# Side chains at the interface of a minibinder and a DUF4440 protein

The target is a DUF4440 domain-containing protein from Hypocreales.

Target sequence: MGEPKKGTILARNKEGTLEASALLWRALTSDKPETFRKYVTKDAVLAEPDRRVYSPKTEPTLDEYIEDDYEPWTAYKIHGEPEFVEIDMMASALTYRVTAWKLKGGEMVATEGWCSSVFRQGPGGDWRCCCHHMAKI

Starting binder sequence: MSEYRELIELVMEIMGDPEFNEDELERKIRRVLKNNPLEEVEKFLRSFIKAMRKIAGESGDGDLDEDLEFLEEAYDIVEKLRRERDR

Co-folded model of the target and the binder:
Amino acid sequence: MGEPKKGTILARNKEGTLEASALLWRALTSDKPETFRKYVTKDAVLAEPDRRVYSPKTEPTLDEYIEDDYEPWTAYKIHGEPEFVEIDMMASALTYRVTAWKLKGGEMVATEGWCSSVFRQGPGGDWRCCCHHMAKI
Amino acid sequence: MSEYRELIELVMEIMGDPEFNEDELERKIRRVLKNNPLEEVEKFLRSFIKAMRKIAGESGDGDLDEDLEFLEEAYDIVEKLRRERDR
Repeated sequence: MGEPKKGTILARNKEGTLEASALLWRALTSDKPETFRKYVTKDAVLAEPDRRVYSPKTEPTLDEYIEDDYEPWTAYKIHGEPEFVEIDMMASALTYRVTAWKLKGGEMVATEGWCSSVFRQGPGGDWRCCCHHMAKI
Repeated sequence: MSEYRELIELVMEIMGDPEFNEDELERKIRRVLKNNPLEEVEKFLRSFIKAMRKIAGESGDGDLDEDLEFLEEAYDIVEKLRRERDR
């Protein structure tokens, strides 16, 4: 009774988590703040490779940073298969290595980093990022 | 960034492709060239590859080697098409 449904629920949650990760990176590569707000929770924490952290309680707040100062990534490549962690039935994490490119002053600059992304499932069944840390290698 | 959308999509497709197919790569490049000047495509690829080479050299783990090879082949195709245009 519970064994096939448990396996089915886990596989569905992993699929939802991987989809949410792709949508997170759509937000991270977008110059439109509304895209970020769609795929990232309001209470989220974003730790950038420049050692700055943004959340509702930082200065600037995460919302202010996304609205006023955020510079989107141009392109990215996730290396291999992300490591999936089930935290509980409605919370998950992915750990993965990424190379991301950003156009600075007409010159393409690449950054390699380790990412940890944490996701929560909302009341409607959608998964959203609530913590994203990119640590520069 | 929207002005580079097709170029970004091109490099993302190349890096996501598990196997190299030169004919398919040329088709993708020709599709991009319909809406993007060849010189801009060439410049974009050169800049992207240069940044990629730098990271690949620093990491040394080889994870970007195959992607870099495919991107350099794309650059060679663009150069070939430029020479054919200018002939």

Every structure and binding effect described here is predicted by computation, not measured.

## Helix 3 and the target's strands

What does A51→H do in helix 3 of the starting binder, the first baseline?

Prediction: Computed binding goes down. A51 rests against target M108 and V109, whereas the mutant cannot be placed reliably on the target. An imidazole ring may need more room than this site offers.

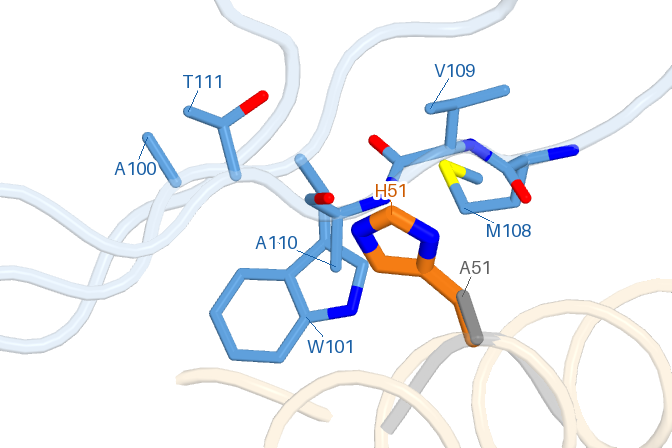
A51→H laid onto the earlier pose near target W101, M108 and V109, with the old side chain gray, the new one orange and target residues blue. The close-ups each come from a single predicted structure, whose polar contacts are dashed; the text follows the consensus of the predictions, so the two can differ.

How does the binder respond to F48→E, also in helix 3?

Prediction: It is far less likely to bind, by the model. F48 lies against target A75, W101 and M108, a hydrophobic patch. The mutant has no dependable pose, plausibly because glutamate removes the ring and brings a charge into nonpolar surroundings.

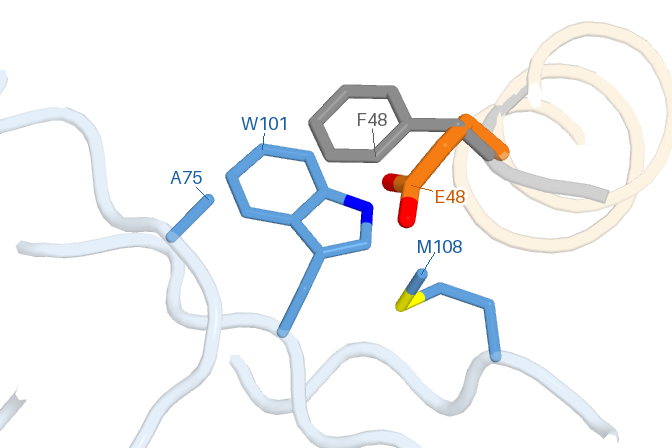
F48→E laid onto the earlier pose, with target A75, W101 and M108.

Further along the helix, what comes of I55→L?

Prediction: The modelled interaction gets weaker. I55 contacts target A110 and E112, while the leucine mutant's placement is uncertain. The two side chains match in size and are both nonpolar, so the position of the branch may matter.

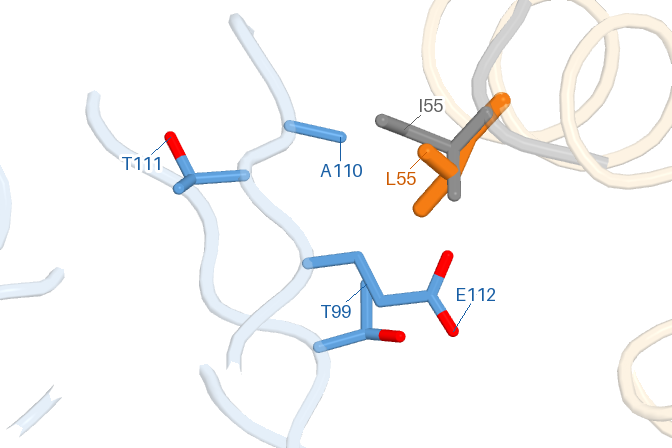
I55→L beside target T99, A110 and E112.

What happens with F48→I?

Prediction: Affinity is predicted to be much lower, and again no reliable complex emerges. Isoleucine is hydrophobic, so charge cannot be the whole explanation at position 48. Both edits remove a broad, flat ring, which is probably needed to span target A75, W101 and M108.

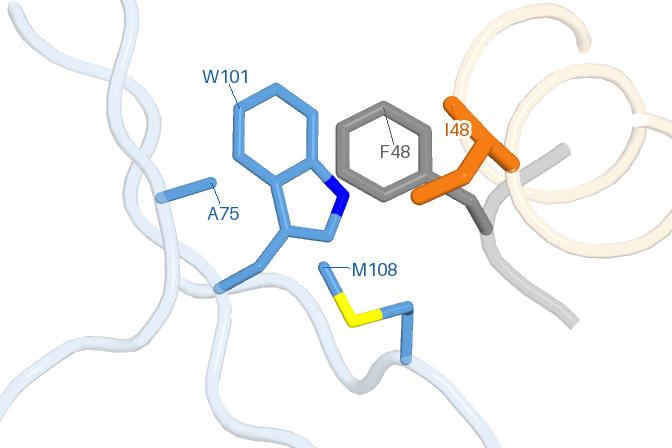
F48→I with target A75, W101 and M108.

How does I55→R compare with the baseline?

Prediction: The mutant is predicted to bind more weakly. Arginine could in principle pair with target E112, which I55 touches, but there is no trustworthy pose to support this. Together with the leucine result, this suggests a preference for isoleucine's compact, beta-branched shape.

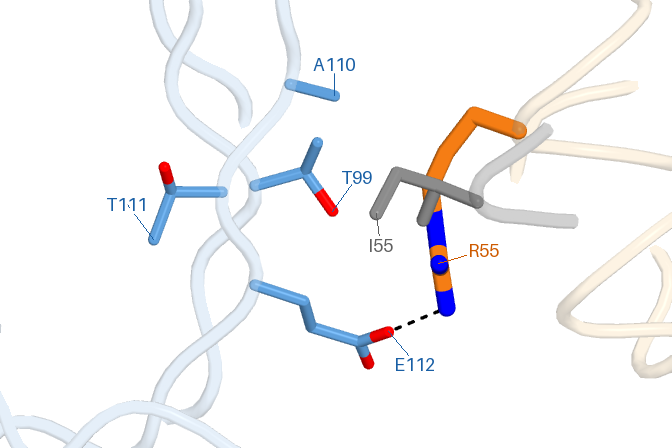
I55→R near target T99, A110 and E112.

What is the effect of A51→S?

Prediction: Computed binding goes up, and this mutant becomes the baseline. Alanine's contacts with target M108 and V109 give way to a hydrogen bond from serine to target W101. Binder I55 also reaches W101 and L64 reaches target K77, although F48 loses target A75. Serine probably succeeds where histidine does not because it adds a polar group with little bulk.

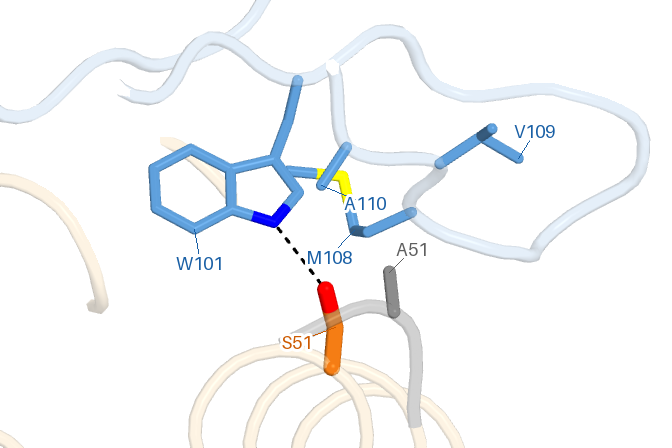
A51→S among target W101, M108, V109 and A110.

## Helices 1 and 4 and the N-terminus

With S51 in place, what does M15→V do in helix 1?

Prediction: The binder is less likely to bind, by the model. In this baseline M15 only grazes target Y76, K77 and W101, and valine keeps just the faint contact with K77. Methionine's reach may be useful, and valine is also less favorable in a helix.

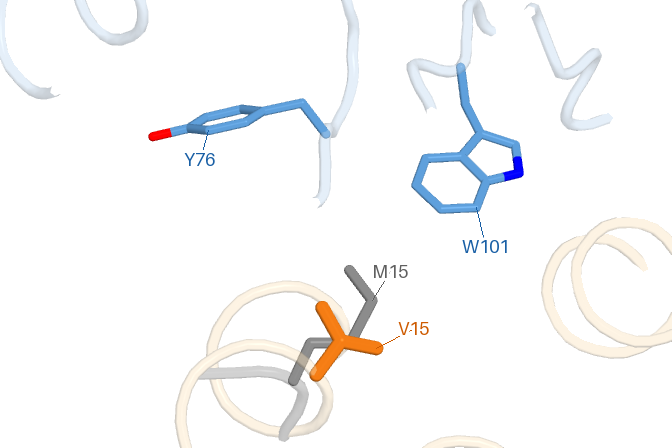
M15→V with target Y76 and W101.

In helix 4, how does L64→W fare?

Prediction: The mutant's predicted affinity is lower. Leucine sits against target K77 and H79; tryptophan keeps both and extends to T99 and W101. Binder S47 also gains a hydrogen bond to the backbone of target M108. These added contacts do not explain the decline, though the large ring may carry a cost in fit.

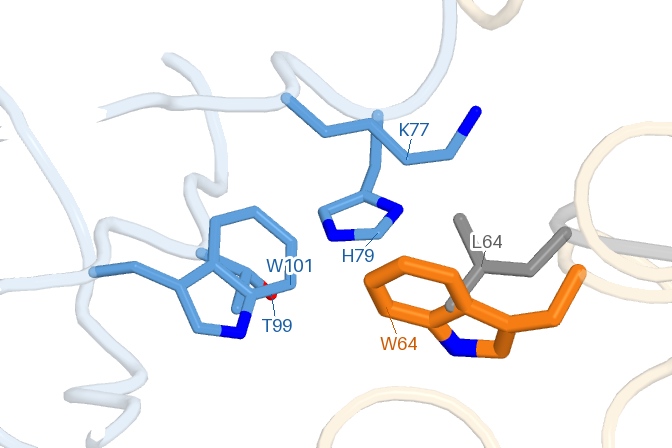
L64→W against target K77, H79, T99 and W101.

What follows from M1→Q at the binder's N-terminus?

Prediction: Computed binding is essentially unchanged, and M1 stays. Neither side chain holds a lasting contact with the target. Elsewhere, binder I55 loses target W101 and L64 loses target K77, which suggests that those contacts are dispensable.

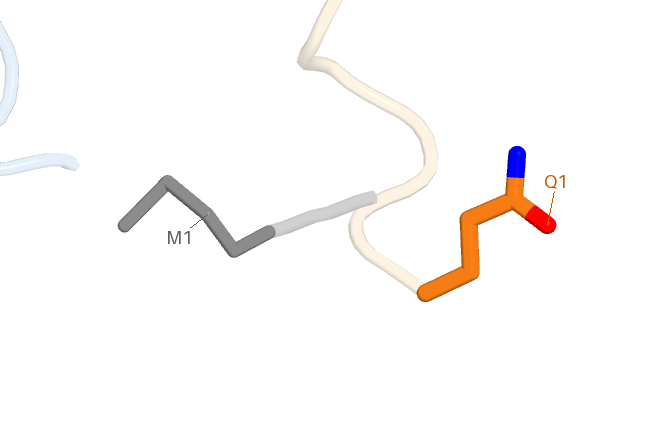
M1→Q with the old binder laid onto the new pose and no target residue close enough to draw.

## Around target A75, W101 and M108

What does M52→E do in helix 3?

Prediction: The modelled interaction gets much weaker. M52 lies against target W101, and with glutamate the model finds no convincing arrangement. A flexible nonpolar chain suits the indole ring, while a carboxylate there would probably lose water without finding a charged partner.

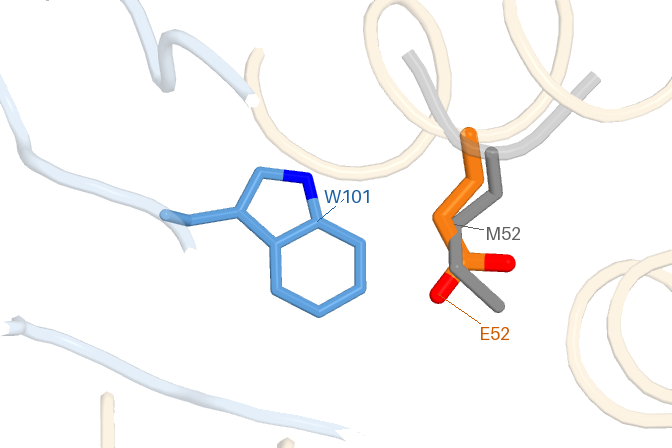
M52→E next to target W101.

Back in helix 1, what is the result of M12→I?

Prediction: There is little change in predicted affinity, so the baseline keeps M12. Methionine touches target A75 and Y76, isoleucine only A75. A shorter hydrophobic side chain appears to be enough here.

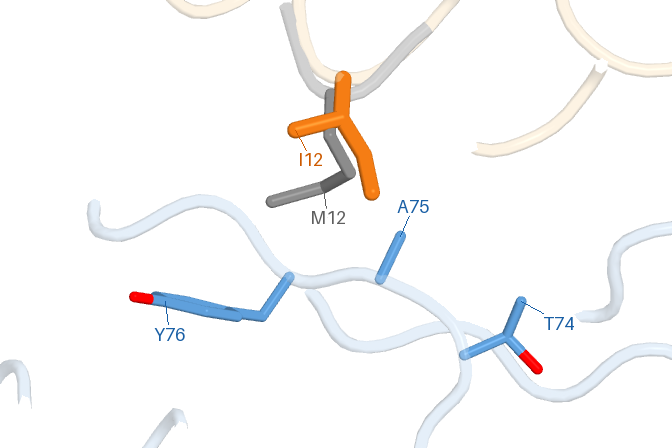
M12→I beside target T74, A75 and Y76.

How does F44→N, in helix 3, affect the binder?

Prediction: The mutant is about as likely to bind, by the model, and is not carried forward. F44 rests on target M108, while asparagine only brushes L103, G106 and M108. New contacts elsewhere may compensate: binder K43 meets target G106, S47 hydrogen-bonds to the M108 backbone, and F48 regains target A75. Unlike the ring at 48, this one seems replaceable.

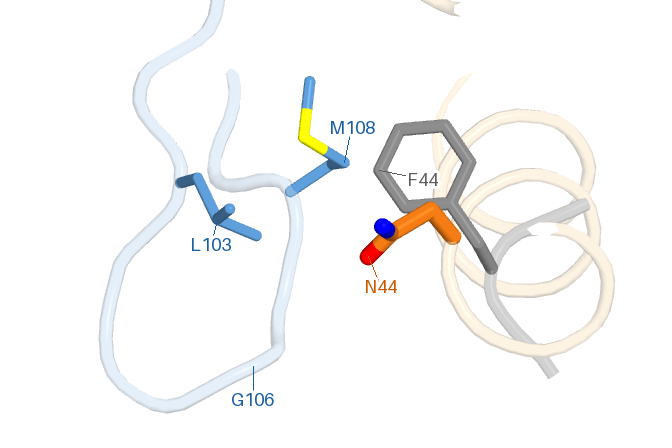
F44→N near target L103, G106 and M108.

One turn along, what comes of S47→T?

Prediction: This mutant is predicted to bind more tightly, and it becomes the baseline. Serine skims target G106, E107 and M108, whereas threonine settles against E107 and M108. Binder S51 now touches M108 and hydrogen-bonds to its backbone, and F48 recovers target A75, although I55 loses target W101 and L64 loses target K77. The added methyl group plausibly fills a small gap while the hydroxyl is retained.

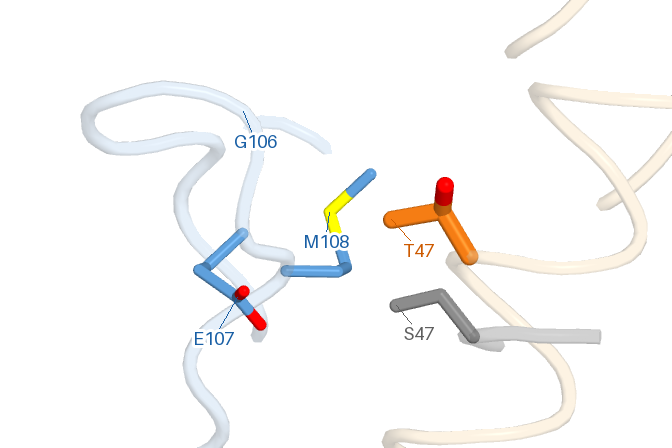
S47→T with target G106, E107 and M108.

## The end of helix 3 and the adjoining loop

On the baseline carrying T47 and S51, what does S59→A do?

Prediction: The modelled interaction holds steady, and S59 remains. Serine and alanine both make only glancing contact with target E112, so the hydroxyl appears to contribute little.

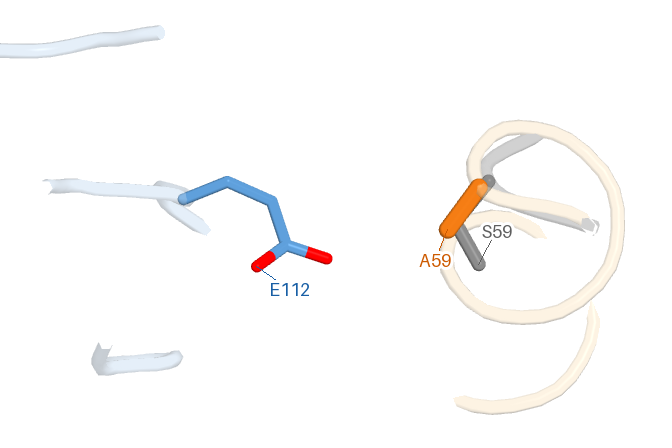
S59→A near target E112.

In the loop, what is the effect of D61→L?

Prediction: The mutant's predicted affinity is higher, making it the new baseline. D61 forms a salt bridge with target R97 but also sits near the like charge of target E112. Leucine instead lies against H79 and R97. Binder D63 gives up its own salt bridge to R97, touching target K77 and hydrogen-bonding to H79. Nonpolar contact and relief of repulsion probably outweigh the lost ion pairs, though their shares cannot be separated.

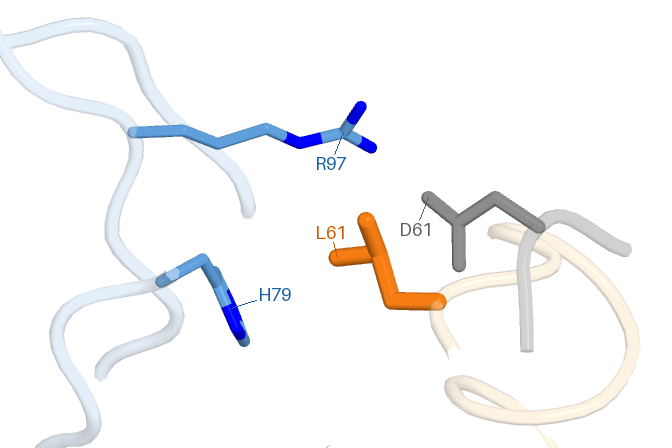
D61→L against target H79 and R97.

With L61 in place, how does S59→E fare?

Prediction: Computed binding goes down, so S59 is kept. Serine is only marginally in touch with target R97 and E112; glutamate forms a salt bridge with R97 and presses against E112. Binder T47 gains hydrogen bonds to the target backbone but loses E107, while M15 loses target K77 and F44 loses target M108. As at position 61, an acid near E112 may cost more than pairing with R97 returns.

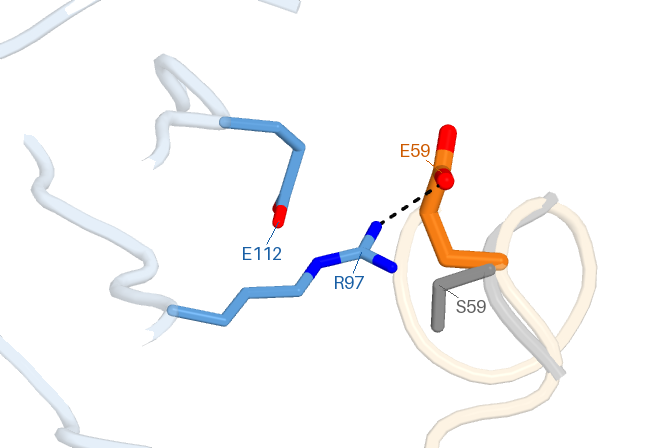
S59→E with target R97 and E112.

## The N-terminus and position 44

What does M1→Q do on the baseline that includes L61?

Prediction: Affinity is predicted to stay about the same, and M1 is retained. Methionine now touches target D31, while glutamine drifts lightly over target P72, W73 and T74. The similar outcome in both backgrounds suggests that the terminus matters little.

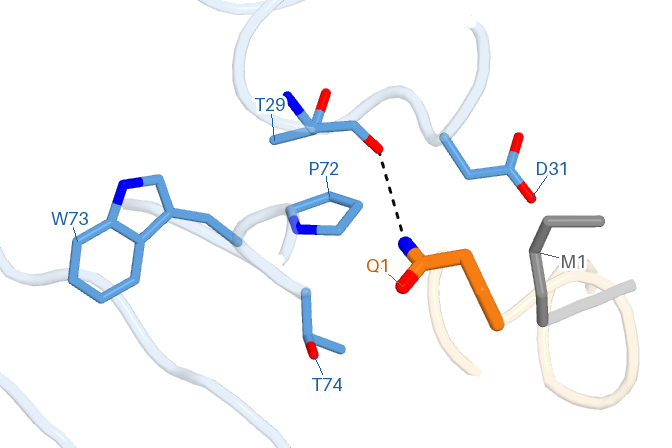
M1→Q near target D31, P72, W73 and T74.

What happens with F44→I in helix 3?

Prediction: Computed binding hardly moves, and the baseline keeps F44. Isoleucine preserves the contact with target M108 and adds L103. The hydrogen bond to the M108 backbone passes from binder S51 to T47, and I55 loses target A110. These shifts may roughly cancel, as they seem to with asparagine.

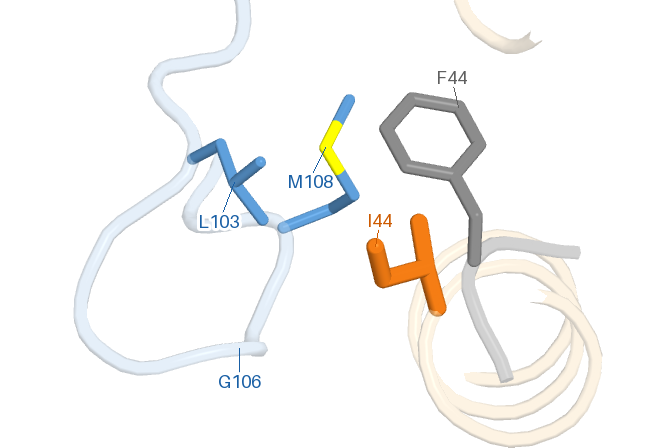
F44→I beside target L103, G106 and M108.

## The complete interface

The best design carries A51→S, S47→T and D61→L. It is predicted to bind far more tightly than the starting binder, and the model is confident in its interface.

Final binder sequence: MSEYRELIELVMEIMGDPEFNEDELERKIRRVLKNNPLEEVEKFLRTFIKSMRKIAGESGLGDLDEDLEFLEEAYDIVEKLRRERDR

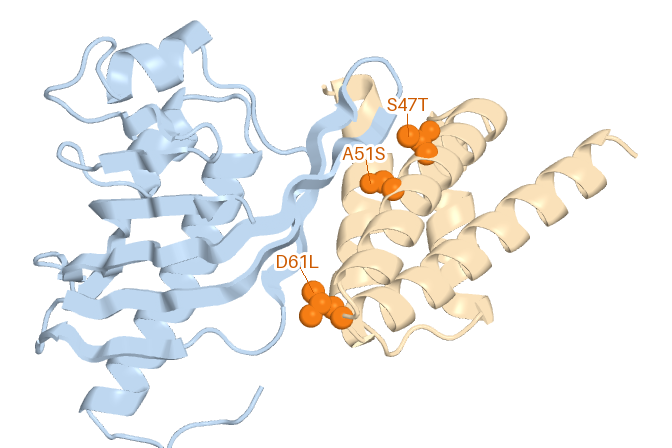
The whole final complex, with the target pale blue, the binder pale orange and side chains that differ from the start as orange spheres.

## What this target wants from a binder

The predictions favor a hydrophobic core built around target W101. Binder F48 supplies an aromatic ring across target A75, W101 and M108, and M52 adds a flexible nonpolar chain on W101. Glutamate at either position, or isoleucine at 48, brings the largest losses in computed binding. Position 55 favors isoleucine over leucine or arginine against target T99, A110 and E112.

Beside that core, small hydroxyl-bearing residues do best. Binder S51 hydrogen-bonds to target W101 and the M108 backbone, where histidine appears too bulky, and T47 fits against target E107. Binder position 15 favors methionine over valine near target K77 and W101.

Near target H79 and R97, the predictions favor leucine at binder positions 61 and 64, with no benefit from enlarging 64 to tryptophan. Acids at 59 or 61 are best avoided, probably because target E112 lies so close to R97. Binder D63 hydrogen-bonds to target H79 and D67 pairs with target K77, while Y4 and I8 cover target L103 and T74, but none of these positions is tested by an edit.

Binder positions 1, 12 and 44 tolerate the replacements tried, and 59 accepts alanine. Across the interface, the predictions favor side chains that fit closely, and extra bulk or a new salt bridge does not by itself raise predicted affinity.